The binder covers a patch of a MoaD/ThiS family protein from Thermogladius calderae, where strands and neighbouring loops present arginines, acidic side chains and exposed phenylalanines. It is an antibody Fv, numbered sequentially along each chain, and its residues are labelled heavy or light. All structures and outcomes here are computed predictions, not measurements.

Target sequence: MRVRVFFVGEAASIFGRRFVDVEFDEEEVELRRLVEKLREFESYRRLEERLNLVWFLVGDLQAAPTTRLRDGDVVTVMPPLYEGG

Starting design: VH: QVQLQQSGAELVRAGSSVKMSCKASGYTRKNDEINWVKQRPGQGLEWIGYIRTYIGSTSYNEKFKGKTTLTVDRSSSTAYMQLRSLTSEDAAVYFCARVVRLKNLGTPNAFDSWGQGTTLTVSS VL: DIQMTQTTSSLSASLGDRVTISCRASQDTEDGVNWYQQKPDGTVKLLIYYSSELYSGVPSRFSGSGSGTDYSLTISNLEHEDIATYFCQQTLKKTWTFGGGTKLEIK

This is the structural model for those sequences.
Amino acid sequence: MRVRVFFVGEAASIFGRRFVDVEFDEEEVELRRLVEKLREFESYRRLEERLNLVWFLVGDLQAAPTTRLRDGDVVTVMPPLYEGG
Amino acid sequence: QVQLQQSGAELVRAGSSVKMSCKASGYTRKNDEINWVKQRPGQGLEWIGYIRTYIGSTSYNEKFKGKTTLTVDRSSSTAYMQLRSLTSEDAAVYFCARVVRLKNLGTPNAFDSWGQGTTLTVSS
Amino acid sequence: DIQMTQTTSSLSASLGDRVTISCRASQDTEDGVNWYQQKPDGTVKLLIYYSSELYSGVPSRFSGSGSGTDYSLTISNLEHEDIATYFCQQTLKKTWTFGGGTKLEIK
Repeated sequence: MRVRVFFVGEAASIFGRRFVDVEFDEEEVELRRLVEKLREFESYRRLEERLNLVWFLVGDLQAAPTTRLRDGDVVTVMPPLYEGG
Repeated sequence: QVQLQQSGAELVRAGSSVKMSCKASGYTRKNDEINWVKQRPGQGLEWIGYIRTYIGSTSYNEKFKGKTTLTVDRSSSTAYMQLRSLTSEDAAVYFCARVVRLKNLGTPNAFDSWGQGTTLTVSS
Repeated sequence: DIQMTQTTSSLSASLGDRVTISCRASQDTEDGVNWYQQKPDGTVKLLIYYSSELYSGVPSRFSGSGSGTDYSLTISNLEHEDIATYFCQQTLKKTWTFGGGTKLEIK
């Protein structure tokens, strides 16, 4: 499976790209597995270091570590700026 | 490293169906994404759809959903595209292409290996 | 669908020249743009991905640039092997749309 990860706001600026694609051999994985993959990128580790809290959306809905991802899903990584959406 | 060998040119009557193949050889991966692209004479490239070679999931350009069926034979590393109800609009060169697998770099969808193309001619 | 427009359908240039091929998207593609070379014999190769990343094995005289809706491919020090048609492609949203192509000829 392949998911697309977008970075918005300050997350995009720190990461240095607007999106990346992440692949898994499985047909379905939990969001926590995606976060582990993202931590393989130095730029993502830098993002986590500079932002104390990072929010994830799957589609338009805020996601939990147990949220299931499937092929073609879109994940958004954003800073904890509630009002600035 | 990977080579995509496509089946030979086809001459088929309008109204009939055709099935063409794309065989991967060399360095292959368990679950590649094989994309299909149409090129009509004097025109650009048009994305048809893809198939994932292990999990078998497909995605289609809406324009081609009623026209095309993508399948795969995992044991032979061969992807197939069937076109049905052929018209003169279907006469083209059809390419298969593999999506790049640079997961350490997080690359977008890009086609790093292309087959040689299959020419389809449609007769009246 | 995101439309990709290459307004120049053909270019003519001399060996050693520097040329720039333009591609415009109907909306922001967020750097999700690839460039391909199609040789006269029909063979297709990836040159550039993610707007500016050079694919492995591609000569460094090829470069990509741009952002938002405006992207370009630059070929410096033109060689005979660069006779080809060049296509841009957006990969932000399915359907993966291509530009109409720019044919490069060497006089």

## Variant 1: heavy 107

Heavy Thr107Val changes a CDR-H3 residue that only grazes target Arg2 and Asp21. For this variant, binding probably persists about unchanged, and the swap is not kept. Valine packs against Arg2 and forms a backbone hydrogen bond with Asp21, but heavy Ile55 loses target Glu27, so gains and losses may cancel.

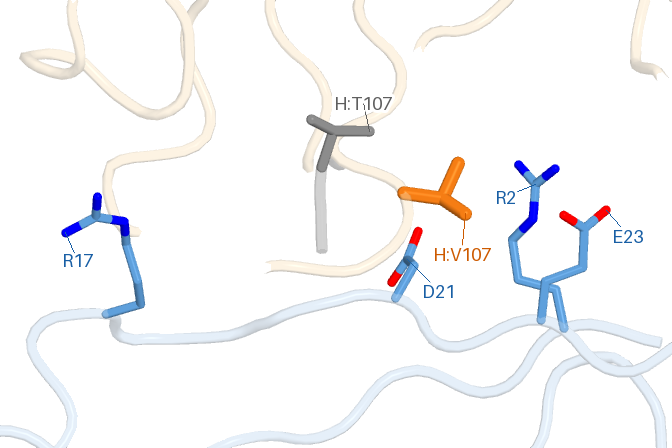
Heavy Thr107Val near target Arg2 and Asp21, with the old side chain gray, the new one orange and target residues blue. Here and below, any dashes link polar atoms that lie close in one sampled model; the text follows the consensus of the predictions, so the two can differ.

## Variant 2: heavy 104, 105 and 108

Heavy Asn104Ser, Leu105Pro and Pro108Thr alter CDR-H3 residues that brush target Glu40 and Phe41, Arg17 and Phe41, and Asp21, respectively. The predicted effect on binding is unfavorable. No reliable pose emerges, so the cause is uncertain, though adding one proline and removing another could reshape the loop.

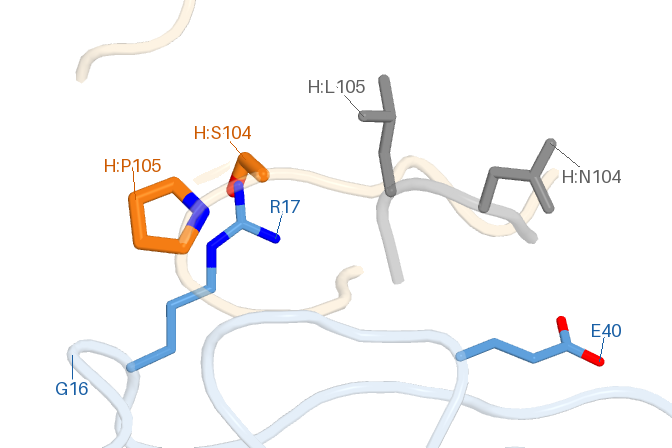
Heavy Leu105Pro and Asn104Ser, laid onto the earlier pose near target Arg17 and Glu40.

## Variant 3: heavy 105, light 30 and 91

The swaps are heavy Leu105Gly, light Glu30Phe and light Thr91Met. Leu105 makes little contact, Glu30 in CDR-L1 forms a salt bridge with target Arg18, and the Thr91 backbone in CDR-L3 hydrogen-bonds to target Arg4. Versus the starting design, this variant is predicted to bind better, and all three swaps carry forward.

Phe30 lies against target Phe6, Arg18 and Phe19, Met91 keeps the backbone bond, and heavy Asn104 settles against target Glu40 and Phe41. Covering exposed rings plausibly helps, but this variant alone cannot apportion credit.

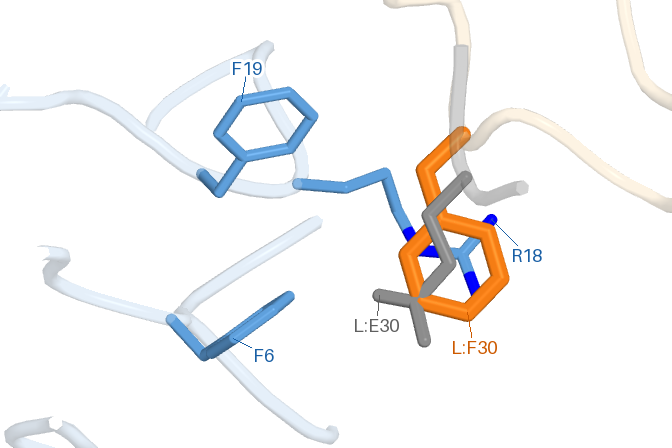
Light Glu30Phe beside target Phe6, Arg18 and Phe19.

## Variant 4: heavy 107 and 109

Heavy Thr107Val is paired with heavy Asn109Asp. Both old residues now hydrogen-bond to target Arg2 and Asp21. Relative to the best design so far, the predicted interaction is weaker. Asp109 forms salt bridges with target Arg2 and Arg4 but sits near the like charge of Asp21, while Val107 lacks threonine's hydroxyl. Either could be costly.

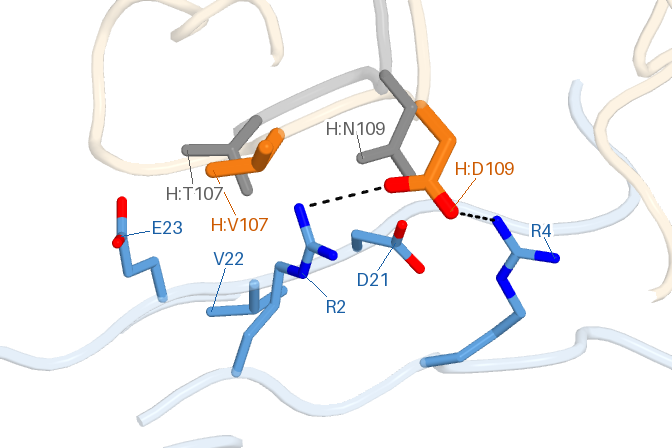
Heavy Thr107Val and Asn109Asp near target Arg2, Arg4 and Asp21.

## Variant 5: heavy 52 and light 50

Heavy Arg52Ala removes a CDR-H2 side chain that pairs with target Asp71, and light Tyr50Ile replaces a CDR-L2 ring resting on target Arg17, Phe19 and Val20. Binding probably deteriorates sharply. The model cannot place this variant with confidence, and either lost contact might be responsible.

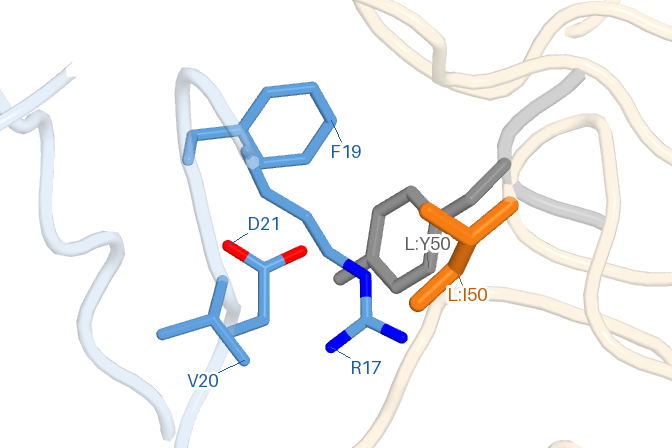
Light Tyr50Ile with target Arg17, Phe19 and Val20.

## Variant 6: heavy 108 and 109

Heavy Pro108Val changes a residue with no lasting target contact, while heavy Asn109Arg replaces a hydrogen-bond partner of target Arg2 and Asp21. The computed effect is unfavorable for binding. Val108 stays clear of the target, and Arg109 loses those bonds and brings positive charge near Arg2, a plausible source of repulsion.

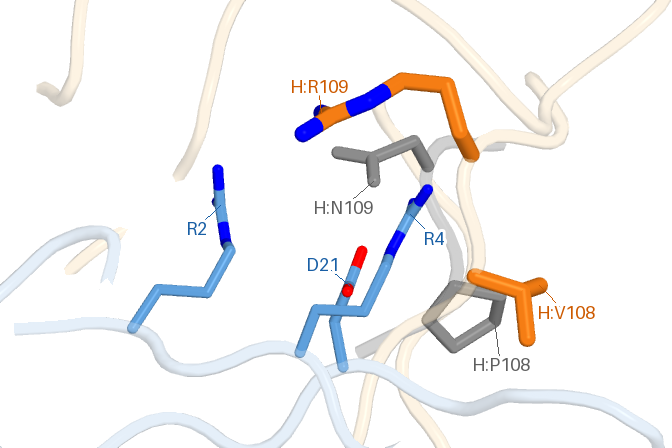
Heavy Asn109Arg and Pro108Val near target Arg2, Arg4 and Asp21.

## Variant 7: heavy 107 and light 50

Heavy Thr107Asp and light Tyr50Arg put charges where threonine bonds to target Arg2 and Asp21 and tyrosine rests on target Arg17, Phe19 and Val20. Versus the best design so far, the variant is expected to bind far worse. Its pose is unresolved, but each new charge could face its own kind, at target Asp21 and Arg17 respectively.

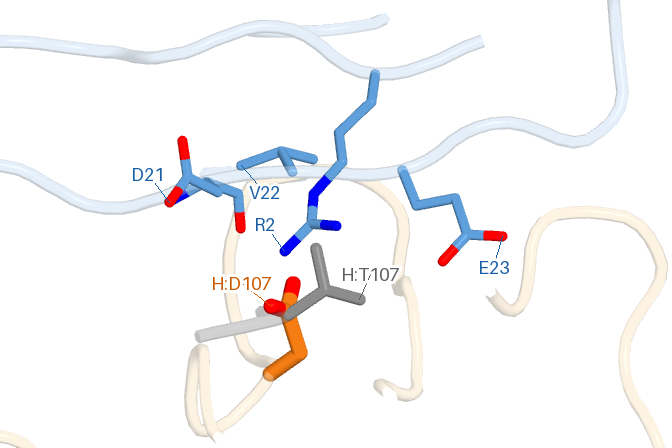
Heavy Thr107Asp, laid onto the earlier pose near target Arg2, Asp21 and Glu23.

## Variant 8: heavy 52, light 30 and 49

This variant combines heavy Arg52Asn, light Phe30Leu and light Tyr49Glu. Arg52 pairs with target Asp71, Phe30 covers target Phe6, Arg18 and Phe19, and framework Tyr49 has no regular target partner. Together the swaps make the modelled interaction weaker. Leu30 keeps the same neighbours, while Asn52 and Glu49 hold no stable contact. The missing salt bridge and smaller side chain at light 30 are both candidate causes.

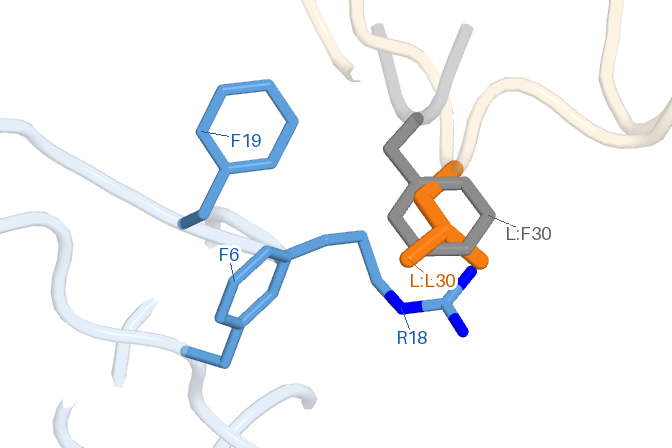
Light Phe30Leu beside target Phe6, Arg18 and Phe19.

## Variant 9: light 50

Light Tyr50Phe removes only the hydroxyl from the ring against target Arg17, Phe19 and Val20. For this variant, binding probably deteriorates. Phenylalanine keeps Arg17 and Phe19 but no longer reaches Val20, suggesting that the hydroxyl helps seat the ring.

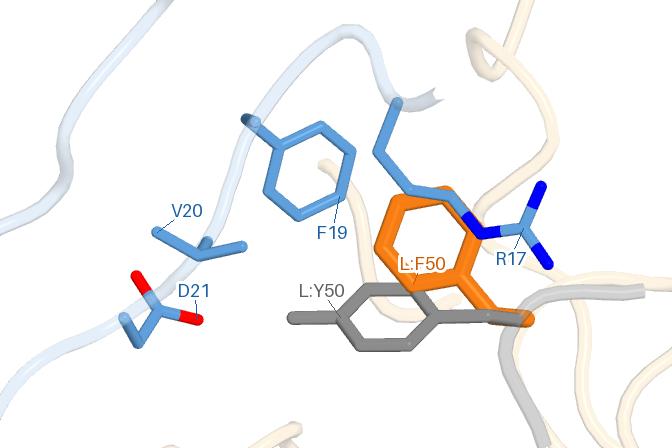
Light Tyr50Phe with target Arg17, Phe19 and Val20.

## Variant 10: heavy 104 and 105, light 30

Heavy Asn104Asp, heavy Gly105Leu and light Phe30Gln come together. Asn104 rests on target Glu40 and Phe41, Gly105 skims the surface, and Phe30 covers target Phe6, Arg18 and Phe19. The predicted effect is unfavorable. Asp104 only grazes Phe41, Leu105 meets target Arg17, and Gln30 retains just Arg18. Uncovering the target's rings may contribute, though no swap is isolated.

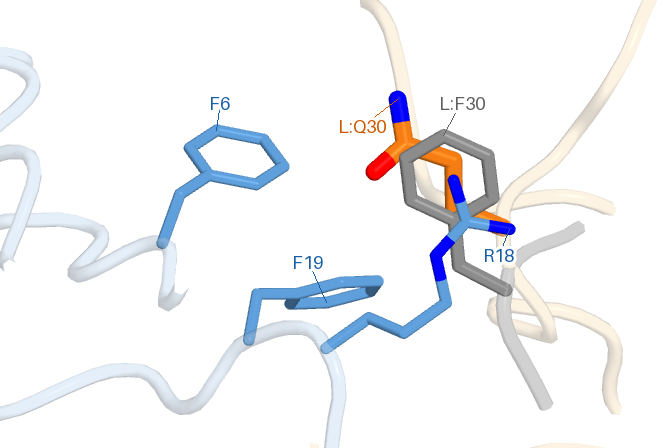
Light Phe30Gln beside target Phe6, Arg18 and Phe19.

## Variant 11: light 30

Light Phe30Glu restores the starting residue in place of the ring on target Phe6, Arg18 and Phe19. Versus the best design so far, it is predicted to bind worse. Glutamate touches Arg18 and Phe19, but loses Phe6 without regaining its salt bridge. This single swap supports a role for Phe30 in variant 3's gain, probably through nonpolar packing.

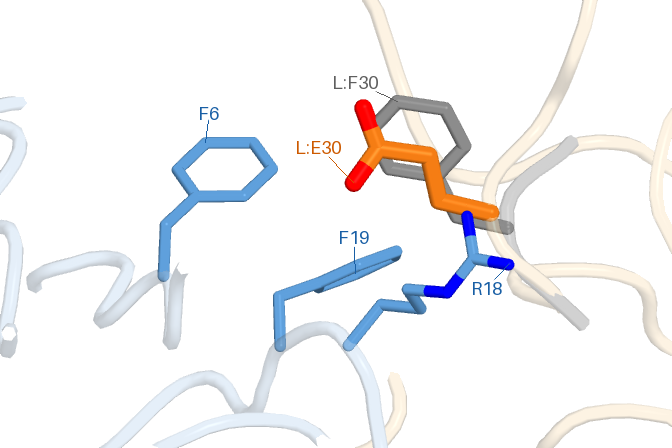
Light Phe30Glu beside target Phe6, Arg18 and Phe19.

## Variant 12: light 53

Light Glu53Trp replaces a CDR-L2 residue that packs against target Arg17 and forms a salt bridge with it. The swap makes the computed interaction weaker. Tryptophan still lies against Arg17, but packing apparently cannot make up for the lost charge pair.

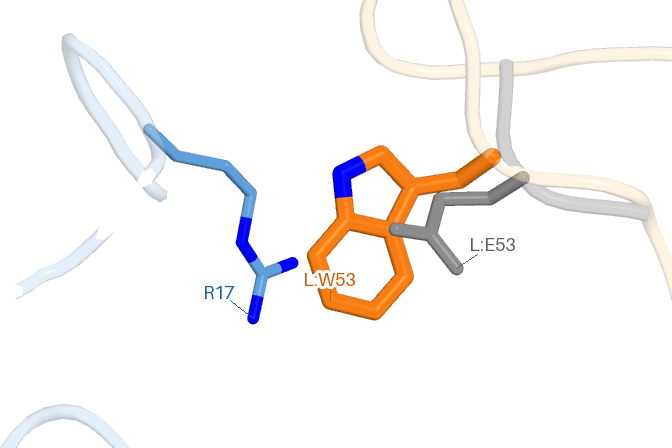
Light Glu53Trp next to target Arg17.

## Variant 13: heavy 107 and light 50

Heavy Thr107Ile removes the hydroxyl that bonds to target Arg2 and Asp21, and light Tyr50Arg replaces the ring on target Arg17, Phe19 and Val20. Binding probably deteriorates greatly, and no dependable pose is found. Variants 5 and 7 also lose this ring and fare similarly, which casts suspicion on light 50, although each carries a second swap.

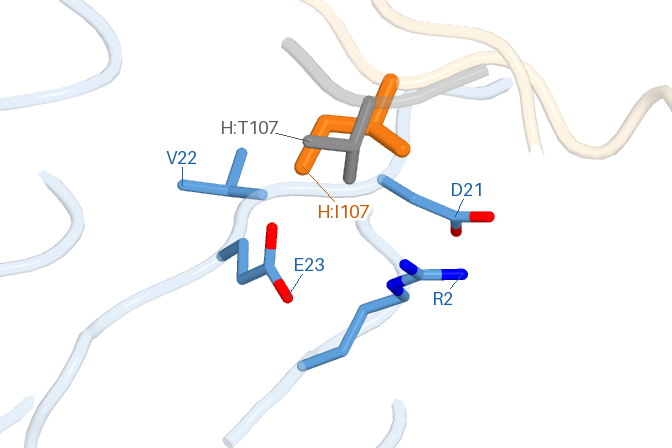
Heavy Thr107Ile near target Arg2, Asp21 and Glu23.

## Variant 14: light 30

Light Phe30Tyr adds a hydroxyl to the ring covering target Phe6, Arg18 and Phe19. The predicted effect is roughly neutral, and phenylalanine stays. Tyrosine packs against the same residues, so the ring seems to be what counts.

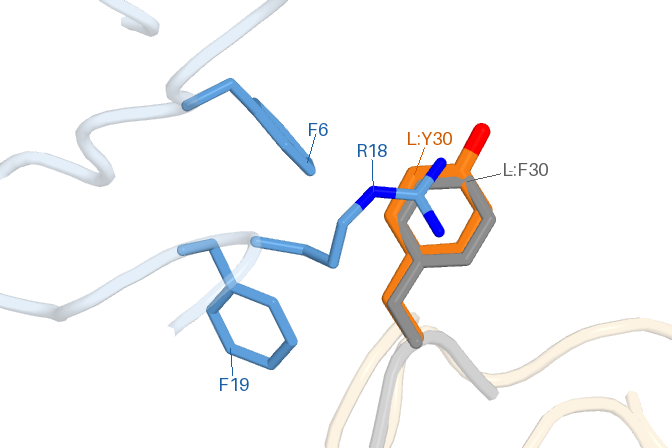
Light Phe30Tyr beside target Phe6, Arg18 and Phe19.

## Variant 15: heavy 104

Heavy Asn104Asp, now alone, adds a charge to the residue resting on target Glu40 and Phe41. Versus the best design so far, it is expected to bind better, and it carries forward. Aspartate keeps Phe41, leaves Glu40 and forms a salt bridge with target Arg17. That pairing may outweigh light Phe30 slipping off target Phe6. Variant 10's decline therefore likely involves its other swaps.

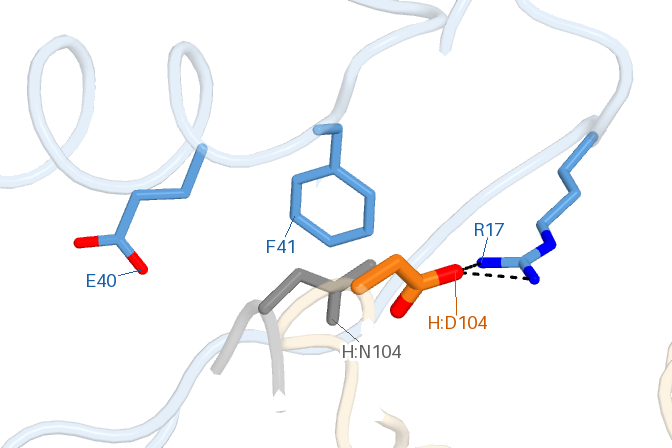
Heavy Asn104Asp among target Arg17, Glu40 and Phe41.

## Variant 16: heavy 107 and 108

Heavy Thr107Val joins heavy Pro108Thr. Thr107 hydrogen-bonds to target Arg2 and Asp21, which Pro108 only brushes. Relative to the best design so far, the predicted interaction is much stronger, and both swaps are kept.

Val107 packs against Arg2 and retains the backbone bond to Asp21, while Thr108 makes no lasting contact. Heavy Leu102 reaches target Arg17 and light Phe30 regains target Phe6, although heavy Asp104 loses its salt bridge. These contacts do not fully explain so large a gain. Replacing proline may let the loop settle around valine, but neither swap brings a gain in its earlier setting, so the credit stays with the pair.

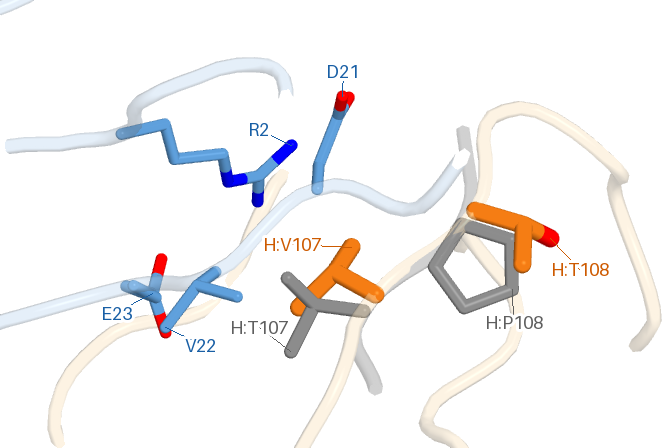
Heavy Thr107Val and Pro108Thr near target Arg2, Asp21 and Glu23.

## Variant 17: light 92

Light Leu92Asp changes a CDR-L3 residue that packs on target Phe6 and Phe19 and bonds to target Arg4 through its backbone. For this variant, binding probably deteriorates sharply. Aspartate loses both rings and the bond, and only grazes Arg4. A charge seems poorly suited to this nonpolar spot, even with an arginine nearby.

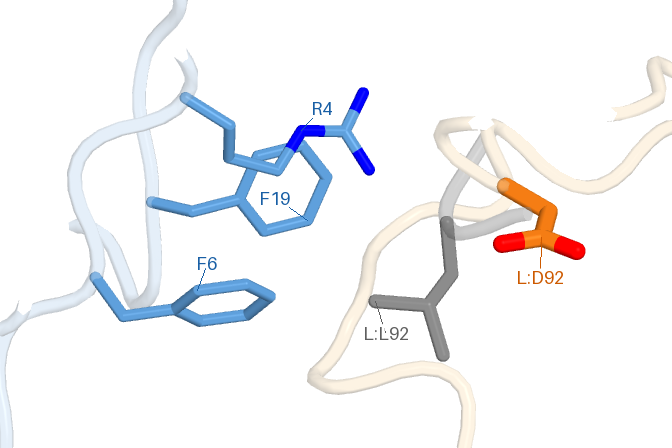
Light Leu92Asp near target Arg4, Phe6 and Phe19.

## Variant 18: light 30

Light Phe30Tyr returns with the altered CDR-H3 in place, at the ring covering target Phe6, Arg18 and Phe19. The computed effect is about neutral, and the swap is not kept. Tyrosine again keeps those contacts, with no evident benefit from its hydroxyl.

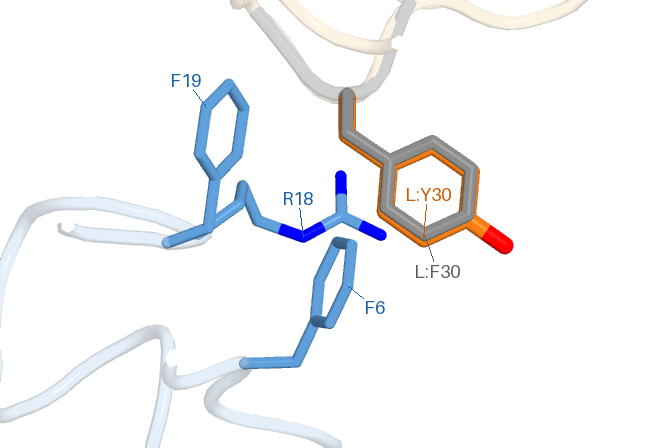
Light Phe30Tyr with target Phe6, Arg18 and Phe19.

## What this target wants

The best design overall is variant 16, predicted to bind far better than the start, with a confidently modelled interface. It carries heavy Asn104Asp, Leu105Gly, Thr107Val and Pro108Thr, and light Glu30Phe and Thr91Met.

Final design: VH: QVQLQQSGAELVRAGSSVKMSCKASGYTRKNDEINWVKQRPGQGLEWIGYIRTYIGSTSYNEKFKGKTTLTVDRSSSTAYMQLRSLTSEDAAVYFCARVVRLKDGGVTNAFDSWGQGTTLTVSS VL: DIQMTQTTSSLSASLGDRVTISCRASQDTFDGVNWYQQKPDGTVKLLIYYSSELYSGVPSRFSGSGSGTDYSLTISNLEHEDIATYFCQQMLKKTWTFGGGTKLEIK

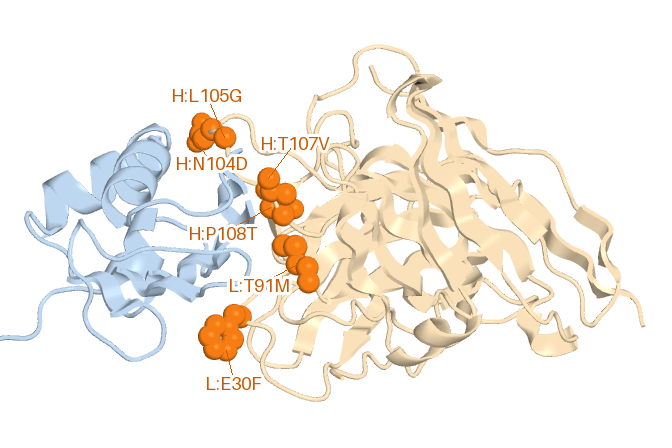
The whole final complex, with the target pale blue, the binder pale orange and side chains that differ from the start as orange spheres.

The predictions favor nonpolar cover over target Phe6 and Phe19, supplied by leucine at light 92 and phenylalanine or tyrosine at light 30. Beside target Arg17 they favor glutamate at light 53 and tyrosine at light 50, whose hydroxyl bonds to the target Phe19 backbone in the final model.

In the heavy chain, they favor aspartate at 104 and Val107 together with Thr108, keeping the backbone bond from 107 to target Asp21. Neutral Asn109 and the salt bridge from heavy Arg52 to target Asp71 appear worth retaining, though both are changed only in combinations. Heavy Glu33 and Arg101 also pair with target Arg2 and Glu23, respectively, but are untested.

The predictions argue against acidic side chains on the target's phenylalanine patch, against replacing light Tyr50 or Glu53 and, less certainly, against either charge at heavy 109, where target Arg2 and Asp21 lie close together.